The target is a polyketide cyclase from Paracoccus.

Target sequence: MPAATPLAMIPGREDRAMSLIRDFWTAMNGNEWAAVAEHFLTDDFVGIWPQTGEIFRGREAFVAANASLAGQHGWLFEVMRVVTEGDHAASDVRVMQRDLHMIARAASFHDIRDGKICKQVEFWSYPNSIPEWRRGVLESDPNLAKF

Starting minibinder sequence: SFEEEKQARIKELKEEIAEVKALRGKTLAMLHQELKGLQEERAKNGASDKIDLEISGKKMIIEMVESNPDSEINHLEIELERVQKL

The two are predicted to dock like this:
């Protein structure tokens, strides 16, 4: 970095984005959805699940969506990777439900404004069987199938 | 010997498949019991946004849990077939 030492000690836009997104996923592990929404989301937050076409407008919708899926078992989140570019980030997160032998994976894209997440586009998937019509056509690895 | 190693691997894979099936059955039974409890609560206390959301979320989780172990079993069965043909 060609910046002076004082500037190099101040987090840049991408460093703040990285910290925000990692702190967001850490807070998600508390499963206190209203507190997460208040601390990490803008009041005009929009969340989107493209695979279903569902839209979560505002903090209350975010809370409702997460509470319905967490149920009485809760969610655990393990960040596999975060990448940032300016006021944008993408995160790759394993999503697990305690005691259920259940893993999903979420790829999320975050837009950041004023130190909070203002938009989140989230693709989630879970392990599926190889369809019979193409069994044995491609190499498969059980370790990758465990997510 | 090669044959002894092959048979040991076959046994290991069959045991792993049985374990995954047992865990799947146990987990799904628990979730279906929980769903039944939510449905009974709704019938007793009446519908609400809260209970309807909980029921919908439980049904979605059951769908996800059905898919997870089925994929693992599928992969193990593919490997078992491969080893059996060695």
């Amino acid at each position: 970095m060609p910046a002076a030492t004082p500037l190099a000690m101040i987090p840049g836009r991408e460093d703040r984005a990285m910290s925000l997104i990692r702190d967001f996923w850490t807070a998600m592990n508390g499963n206190e959805w209203a507190a997460v929404a208040e601390h990490f989301l803008t009041d005009d937050f929009v969340g989107i699940w493209p695979q279903t076409g569902e839209i979560f407008r505002g903090r209350e919708a975010f809370v409702a969506a997460n509470a319905s899926l967490a149920g009485q078992h809760g969610w655990l989140f393990e960040v596999m990777r975060v990448v940032t570019e300016g006021d944008h980030a993408a995160s790759d997160v394993r999503v697990m439900q305690r005691d259920l032998h259940m893993i999903a994976r979420a790829a999320s894209f975050h837009d950041i404004r004023d130190g909070k997440i203002c938009k989140q586009v989230e693709f989630w998937s879970y392990p599926n069987s190889i369809p019979e019509w193409r069994r044995g056509v491609l190499e498969s690895d059980p370790n990758l199938a465990k997510f | 010997s090669f044959e002894e190693e092959k048979q040991a691997r076959i046994k290991e894979l069959k045991e792993e498949i049985a374990e995954v099936k047992a865990l799947r059955g146990k987990t799904l039974a628990m979730l279906h019991q929980e769903l039944k409890g939510l449905q009974e609560e709704r019938a007793k206390n009446g519908a609400s946004d809260k209970i309807d959301l909980e029921i919908s979320g439980k049904k979605m989780i059951i769908e996800m849990v059905e898919s997870n172990p089925d994929s693992e079993i599928n992969h193990l069965e593919i490997e078992l077939e491969r080893v059996q043909k060695l």

All structures and binding outcomes here are computed predictions, not measurements.

What does E34Q, in the binder's first helix, do in the opening trial? Predicted binding is weaker. The glutamate hydrogen-bonds to the target's loop residues Q72 and H73, whereas the glutamine variant cannot be placed reliably. The two side chains are similar in size, so the negative charge may matter. The starting design remains the template, the best design so far and the basis for each new mutation.

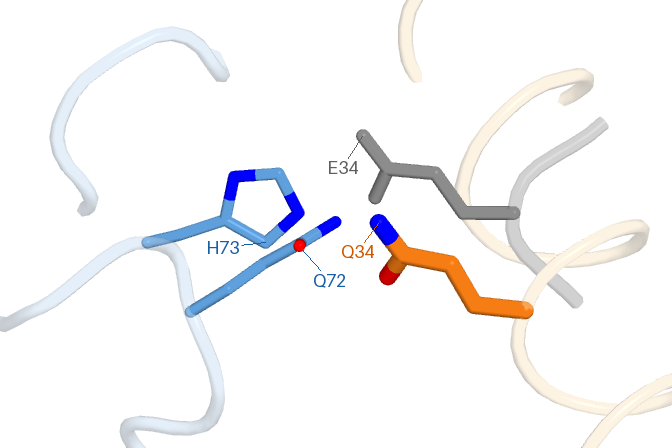
E34Q near target Q72 and H73, with the old side chain gray, the new one orange and target residues blue. The close-ups each come from a single predicted structure, whose polar contacts are dashed; a bond that most other predictions lack is treated as absent in the text.

How do K58P, E63M and E81F fare together in the second helix? The variant is a poorer predicted binder, with an uncertain position on the target. In the template, K58 grazes target Q72 and H73, E63 grazes target Y126, and E81 forms a salt bridge with target R135. Proline may disrupt the helix, but the three effects cannot be separated.

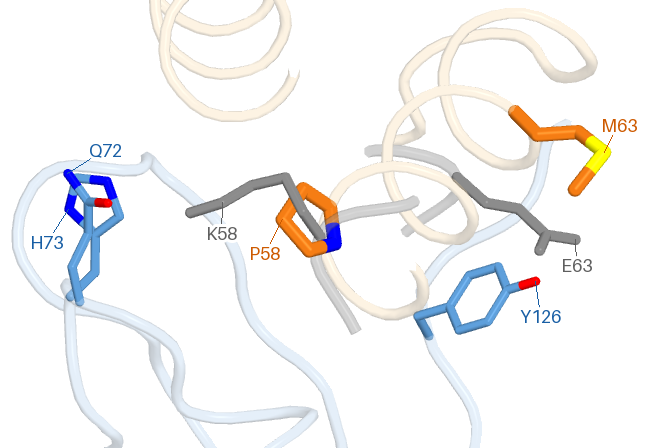
K58P and E63M, overlaid on the template's pose, with target Q72, H73 and Y126.

What about the short amide of E34N? Predicted affinity falls, and no dependable binding mode emerges. Both amides tried here do worse than glutamate, suggesting that hydrogen-bonding ability alone is not enough beside target Q72 and H73.

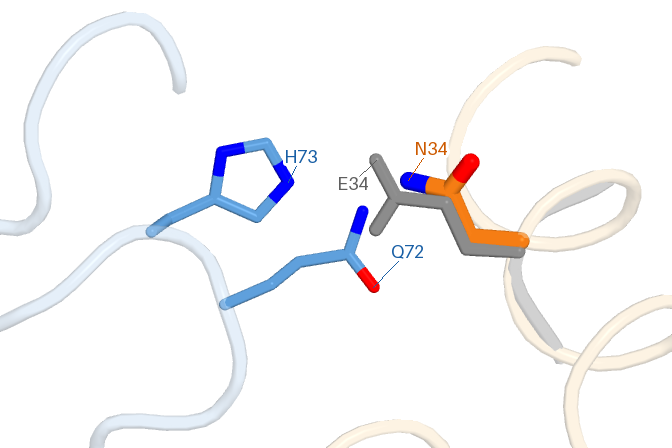
E34N, overlaid on the template's pose, with target Q72 and H73.

How does the binder respond to T27Y, N68I and N74V? The combination is computed to be unfavorable, and its placement is unclear. T27 rests against target L100, while N68 and N74 hydrogen-bond to the backbone of target I103 and I130, respectively. Isoleucine and valine side chains cannot make such bonds, though the bulky tyrosine could also be responsible.

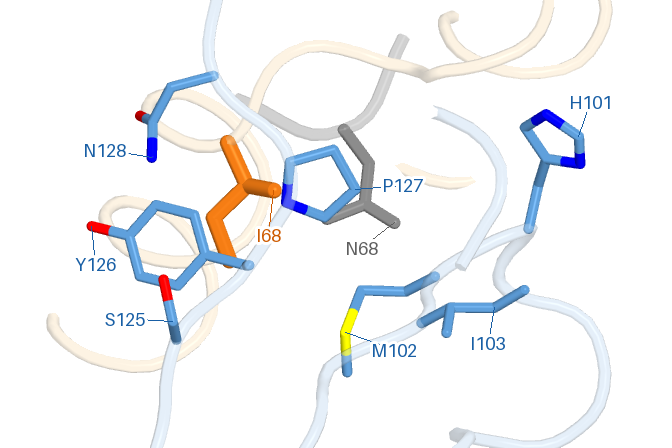
N68I, overlaid on the template's pose, with target H101 to I103 and S125 to N128.

What happens with P69F, in the second helix? Predicted binding is much stronger. The proline has no lasting contact, but phenylalanine lies against target H101, which binder L23 no longer touches. Binder E54 also meets target S68, and binder E63 hydrogen-bonds to target Y126. Covering the histidine and freeing the helix of a proline may both help. This becomes the template.

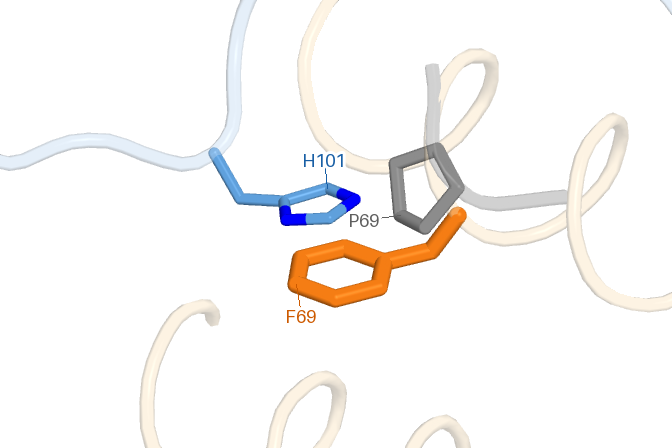
P69F beside target H101.

Where do L53N and E63W lead? Predicted affinity falls sharply. Asparagine still touches target S68, but offers less nonpolar surface than leucine, and tryptophan loses the glutamate's hydrogen bond to target Y126. Binder E34 and S67 also lose their bonds to target Q72 and N128, respectively, so the disturbance appears to spread. Neither mutation can be blamed alone.

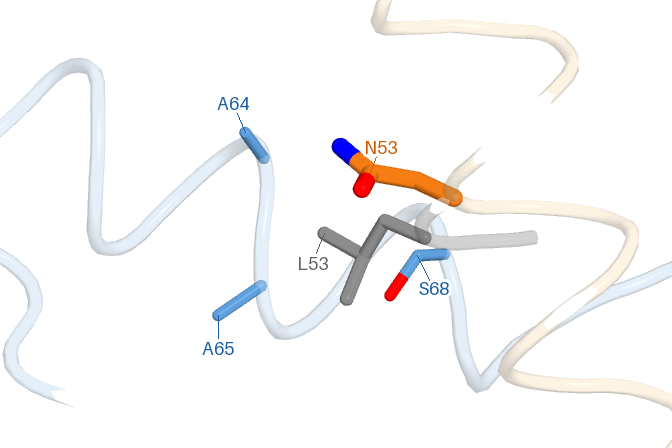
L53N with target A64, A65 and S68.

What is the effect of A8K and E54Q, one in each helix? Predicted binding is about the same. Position 8 makes no consistent contact with either side chain, and Q54 only brushes target S68, which the glutamate touches more fully. The template is kept.

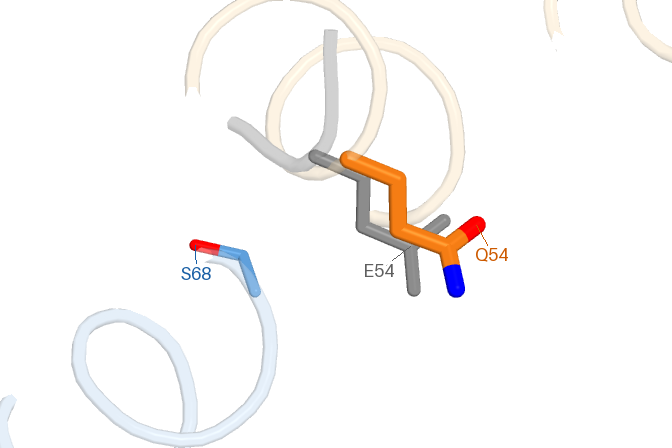
E54Q beside target S68.

And a charge reversal, E54K? Predicted affinity holds steady. Lysine leans on target S68 as glutamate does, suggesting that this neutral serine has little preference for either charge. The mutation is not kept.

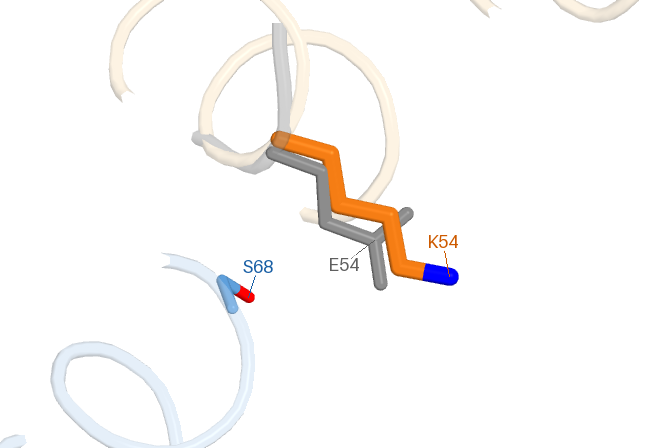
E54K beside target S68.

What does I61H bring to the second helix? The variant is neither a better nor a poorer predicted binder. Isoleucine contacts target W75 and Q97; histidine gives up the tryptophan but hydrogen-bonds to the glutamine. The polar gain may offset the nonpolar loss, and I61 stays.

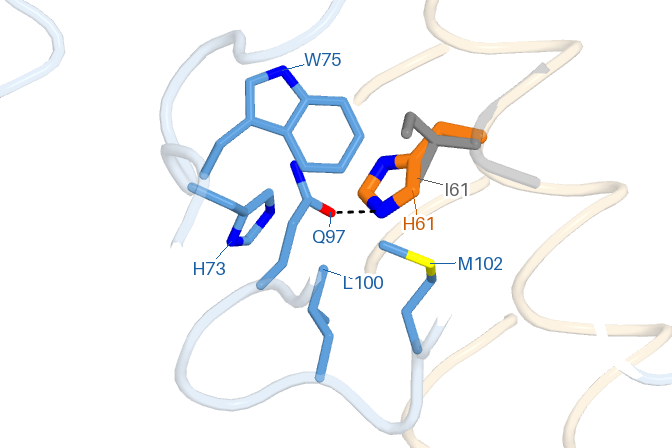
I61H with target H73, W75, Q97, L100 and M102.

How about E77I, farther along that helix? Predicted binding hardly changes. Both side chains merely skim target R135, so this position seems peripheral, and the template stands.

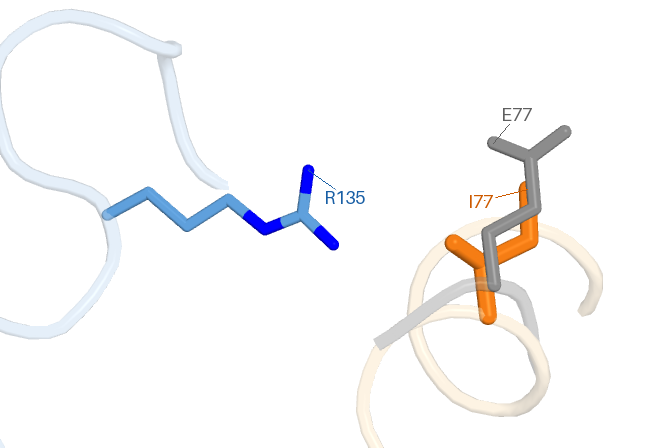
E77I near target R135.

What comes of two leucines, I61L and F69L? The pair is computed to be roughly neutral and is not adopted. L61 keeps target Q97 and trades target W75 for L100 and M102. The binder's L69 still covers target H101, joined by binder L23. An aromatic ring therefore seems dispensable at 69, at least in this pairing.

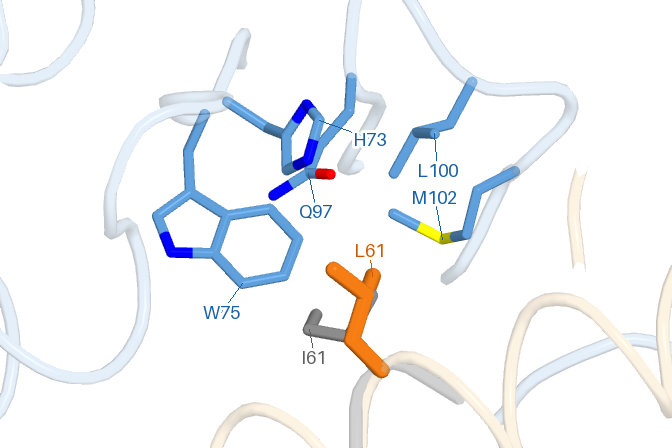
I61L with target H73, W75, Q97, L100 and M102.

How does a trial of I61Y, F69M and N74A turn out? This is a far poorer predicted binder. Tyrosine touches target W75, Q97, L100 and M102, and methionine retains target H101, but alanine loses the bond to the backbone of target I130. Crowding at 61 or the shortening at 74 could contribute, although no cause is isolated. Touching more residues does not guarantee a better prediction.

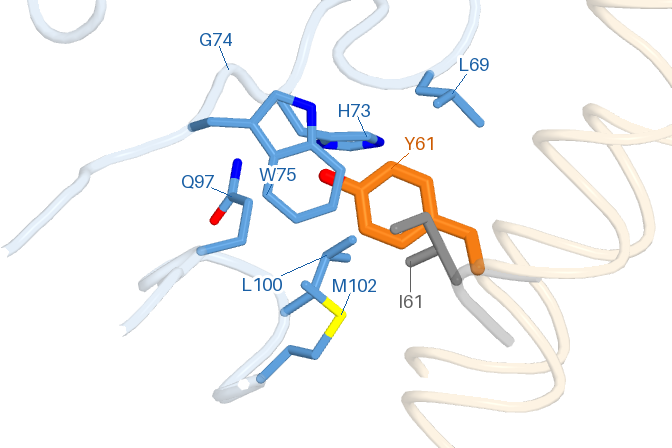
I61Y with target L69, H73, G74, W75, Q97, L100 and M102.

What follows from V65K and E81W? Predicted binding is far weaker, and the variant has no trustworthy placement. V65 sits against target M102, a nonpolar setting likely to suit a charged lysine poorly. Tryptophan also cannot reproduce the salt bridge to target R135, so the blame may be shared.

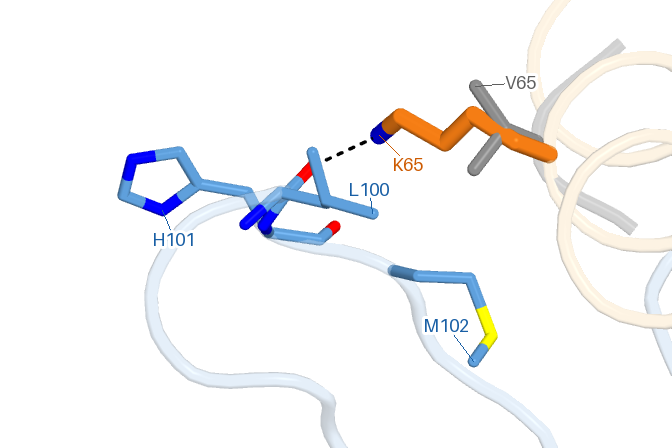
V65K with target L100, H101 and M102.

What does D70Y do on its own? Predicted affinity falls. Tyrosine lies against target S129, but the hydrogen bond from the binder's backbone to that serine disappears. Binder S67 and N74 also lose their bonds to target N128 and I130, respectively. The large ring may unsettle the fit along this loop.

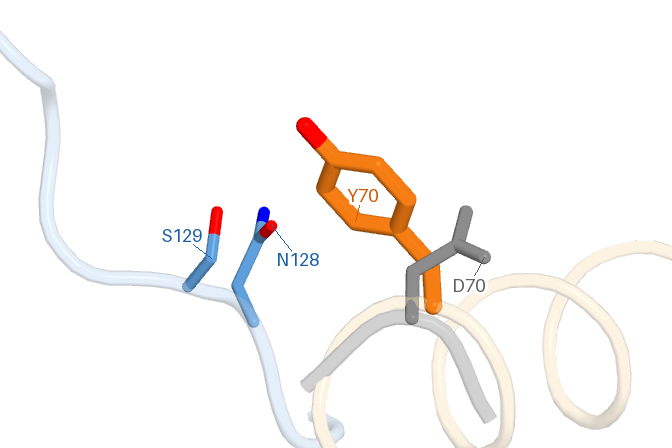
D70Y with target N128 and S129.

How do G57A and H75Q perform? The variant is a better predicted binder. Alanine nestles against the target's helical S68 and L69, where glycine scarcely reaches L69, and glutamine keeps the histidine's contact with target P142. Binder L53 also gains target A64, amid other shifts. The added methyl may fill a gap and steady the helix, but the credit belongs to the pair, and both enter the template.

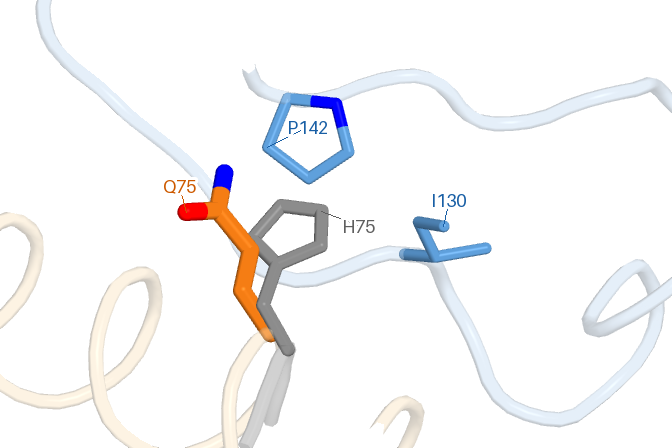
H75Q with target I130 and P142.

What results from E72G with E81R? Predicted affinity is essentially unchanged. The hydrogen bond to target H101 and the salt bridge to target R135 both vanish, as does binder N74's bond to target I130. The contacts do not explain this tolerance, but it cautions against blaming earlier setbacks on these bonds alone. The template stays.

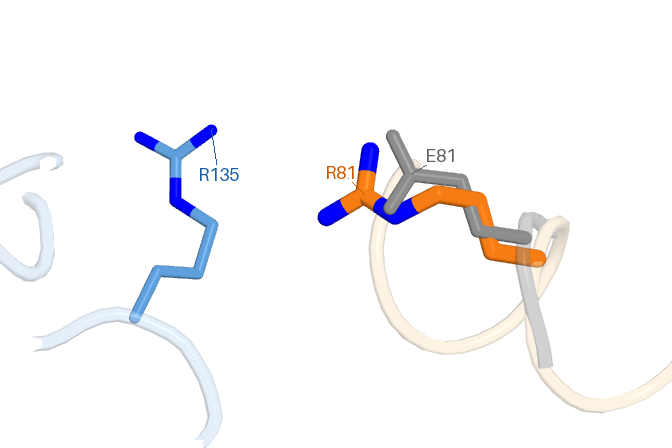
E81R near target R135.

What happens when D49P, E54D and N74Q arrive together? Predicted binding is stronger. The shorter D54 hydrogen-bonds to target S68, while the longer Q74 keeps the bond to target I130's backbone and adds close contact with that residue. Binder M60 also reaches target W49. P49 stays clear of the target, though proline may suit the start of a helix. Their shares are unknown, and all three join the template.

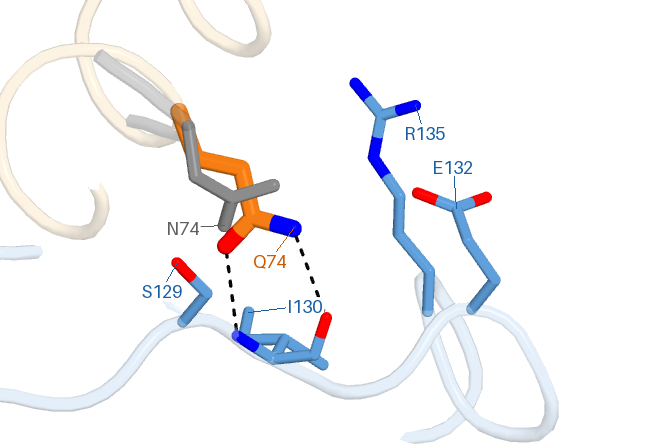
N74Q with target S129, I130, E132 and R135.

What do A57L, V65I and N68M make of this template? The set is computed to be unfavorable and is dropped. L57 adds target W49 and I65 adds target L100, but M68 loses the hydrogen bond to target I103's backbone, and binder M60 leaves target L69. The lost bond may matter, since both variants replacing N68 fare worse, though each carries other mutations.

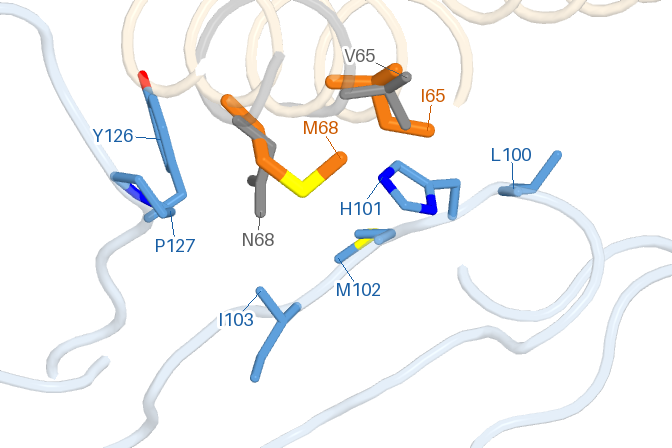
N68M and V65I with target L100 to I103, Y126 and P127.

The best design overall carries D49P, E54D, G57A, P69F, N74Q and H75Q. It is a far better predicted binder than the start, and its interface is modelled with confidence.

Final sequence: SFEEEKQARIKELKEEIAEVKALRGKTLAMLHQELKGLQEERAKNGASPKIDLDISAKKMIIEMVESNFDSEIQQLEIELERVQKL

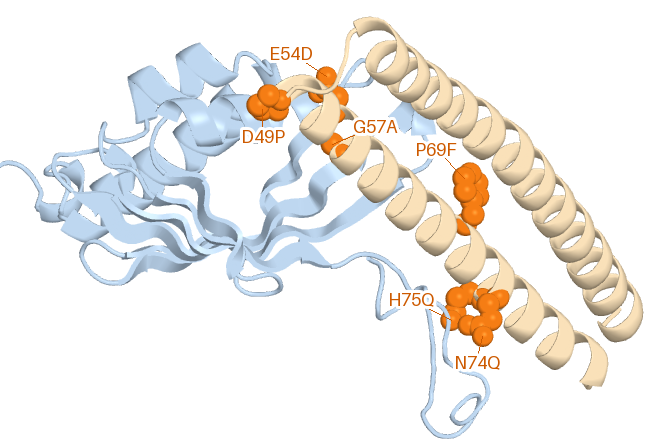
The final complex, with the target pale blue, the binder pale orange and side chains that differ from the start as orange spheres.

For this target, the predictions favor a second helix with a nonpolar face: A57 against target S68 and L69, M60 against W49 and L69, I61 against W75, and M64 and V65 against M102. The clearest single gain comes from phenylalanine in place of proline at binder position 69, beside target H101, and leucine appears to serve too.

They also favor polar side chains that meet the target's exposed backbone, with binder N68 bonding to I103, and binder S67, S71 and Q74 following the loop from P127 to I130. Glutamate is preferred at binder position 34, facing target Q72 and H73. Binder position 54 tolerates either charge, with aspartate in the best design, while 72, 77 and 81 appear less demanding.

The predictions argue against amides at binder position 34 and tyrosine at 70. Less certainly, because these mutations come in groups, they discourage proline at 58, tyrosine at 61, lysine at 65 and nonpolar replacements at 68 or 74.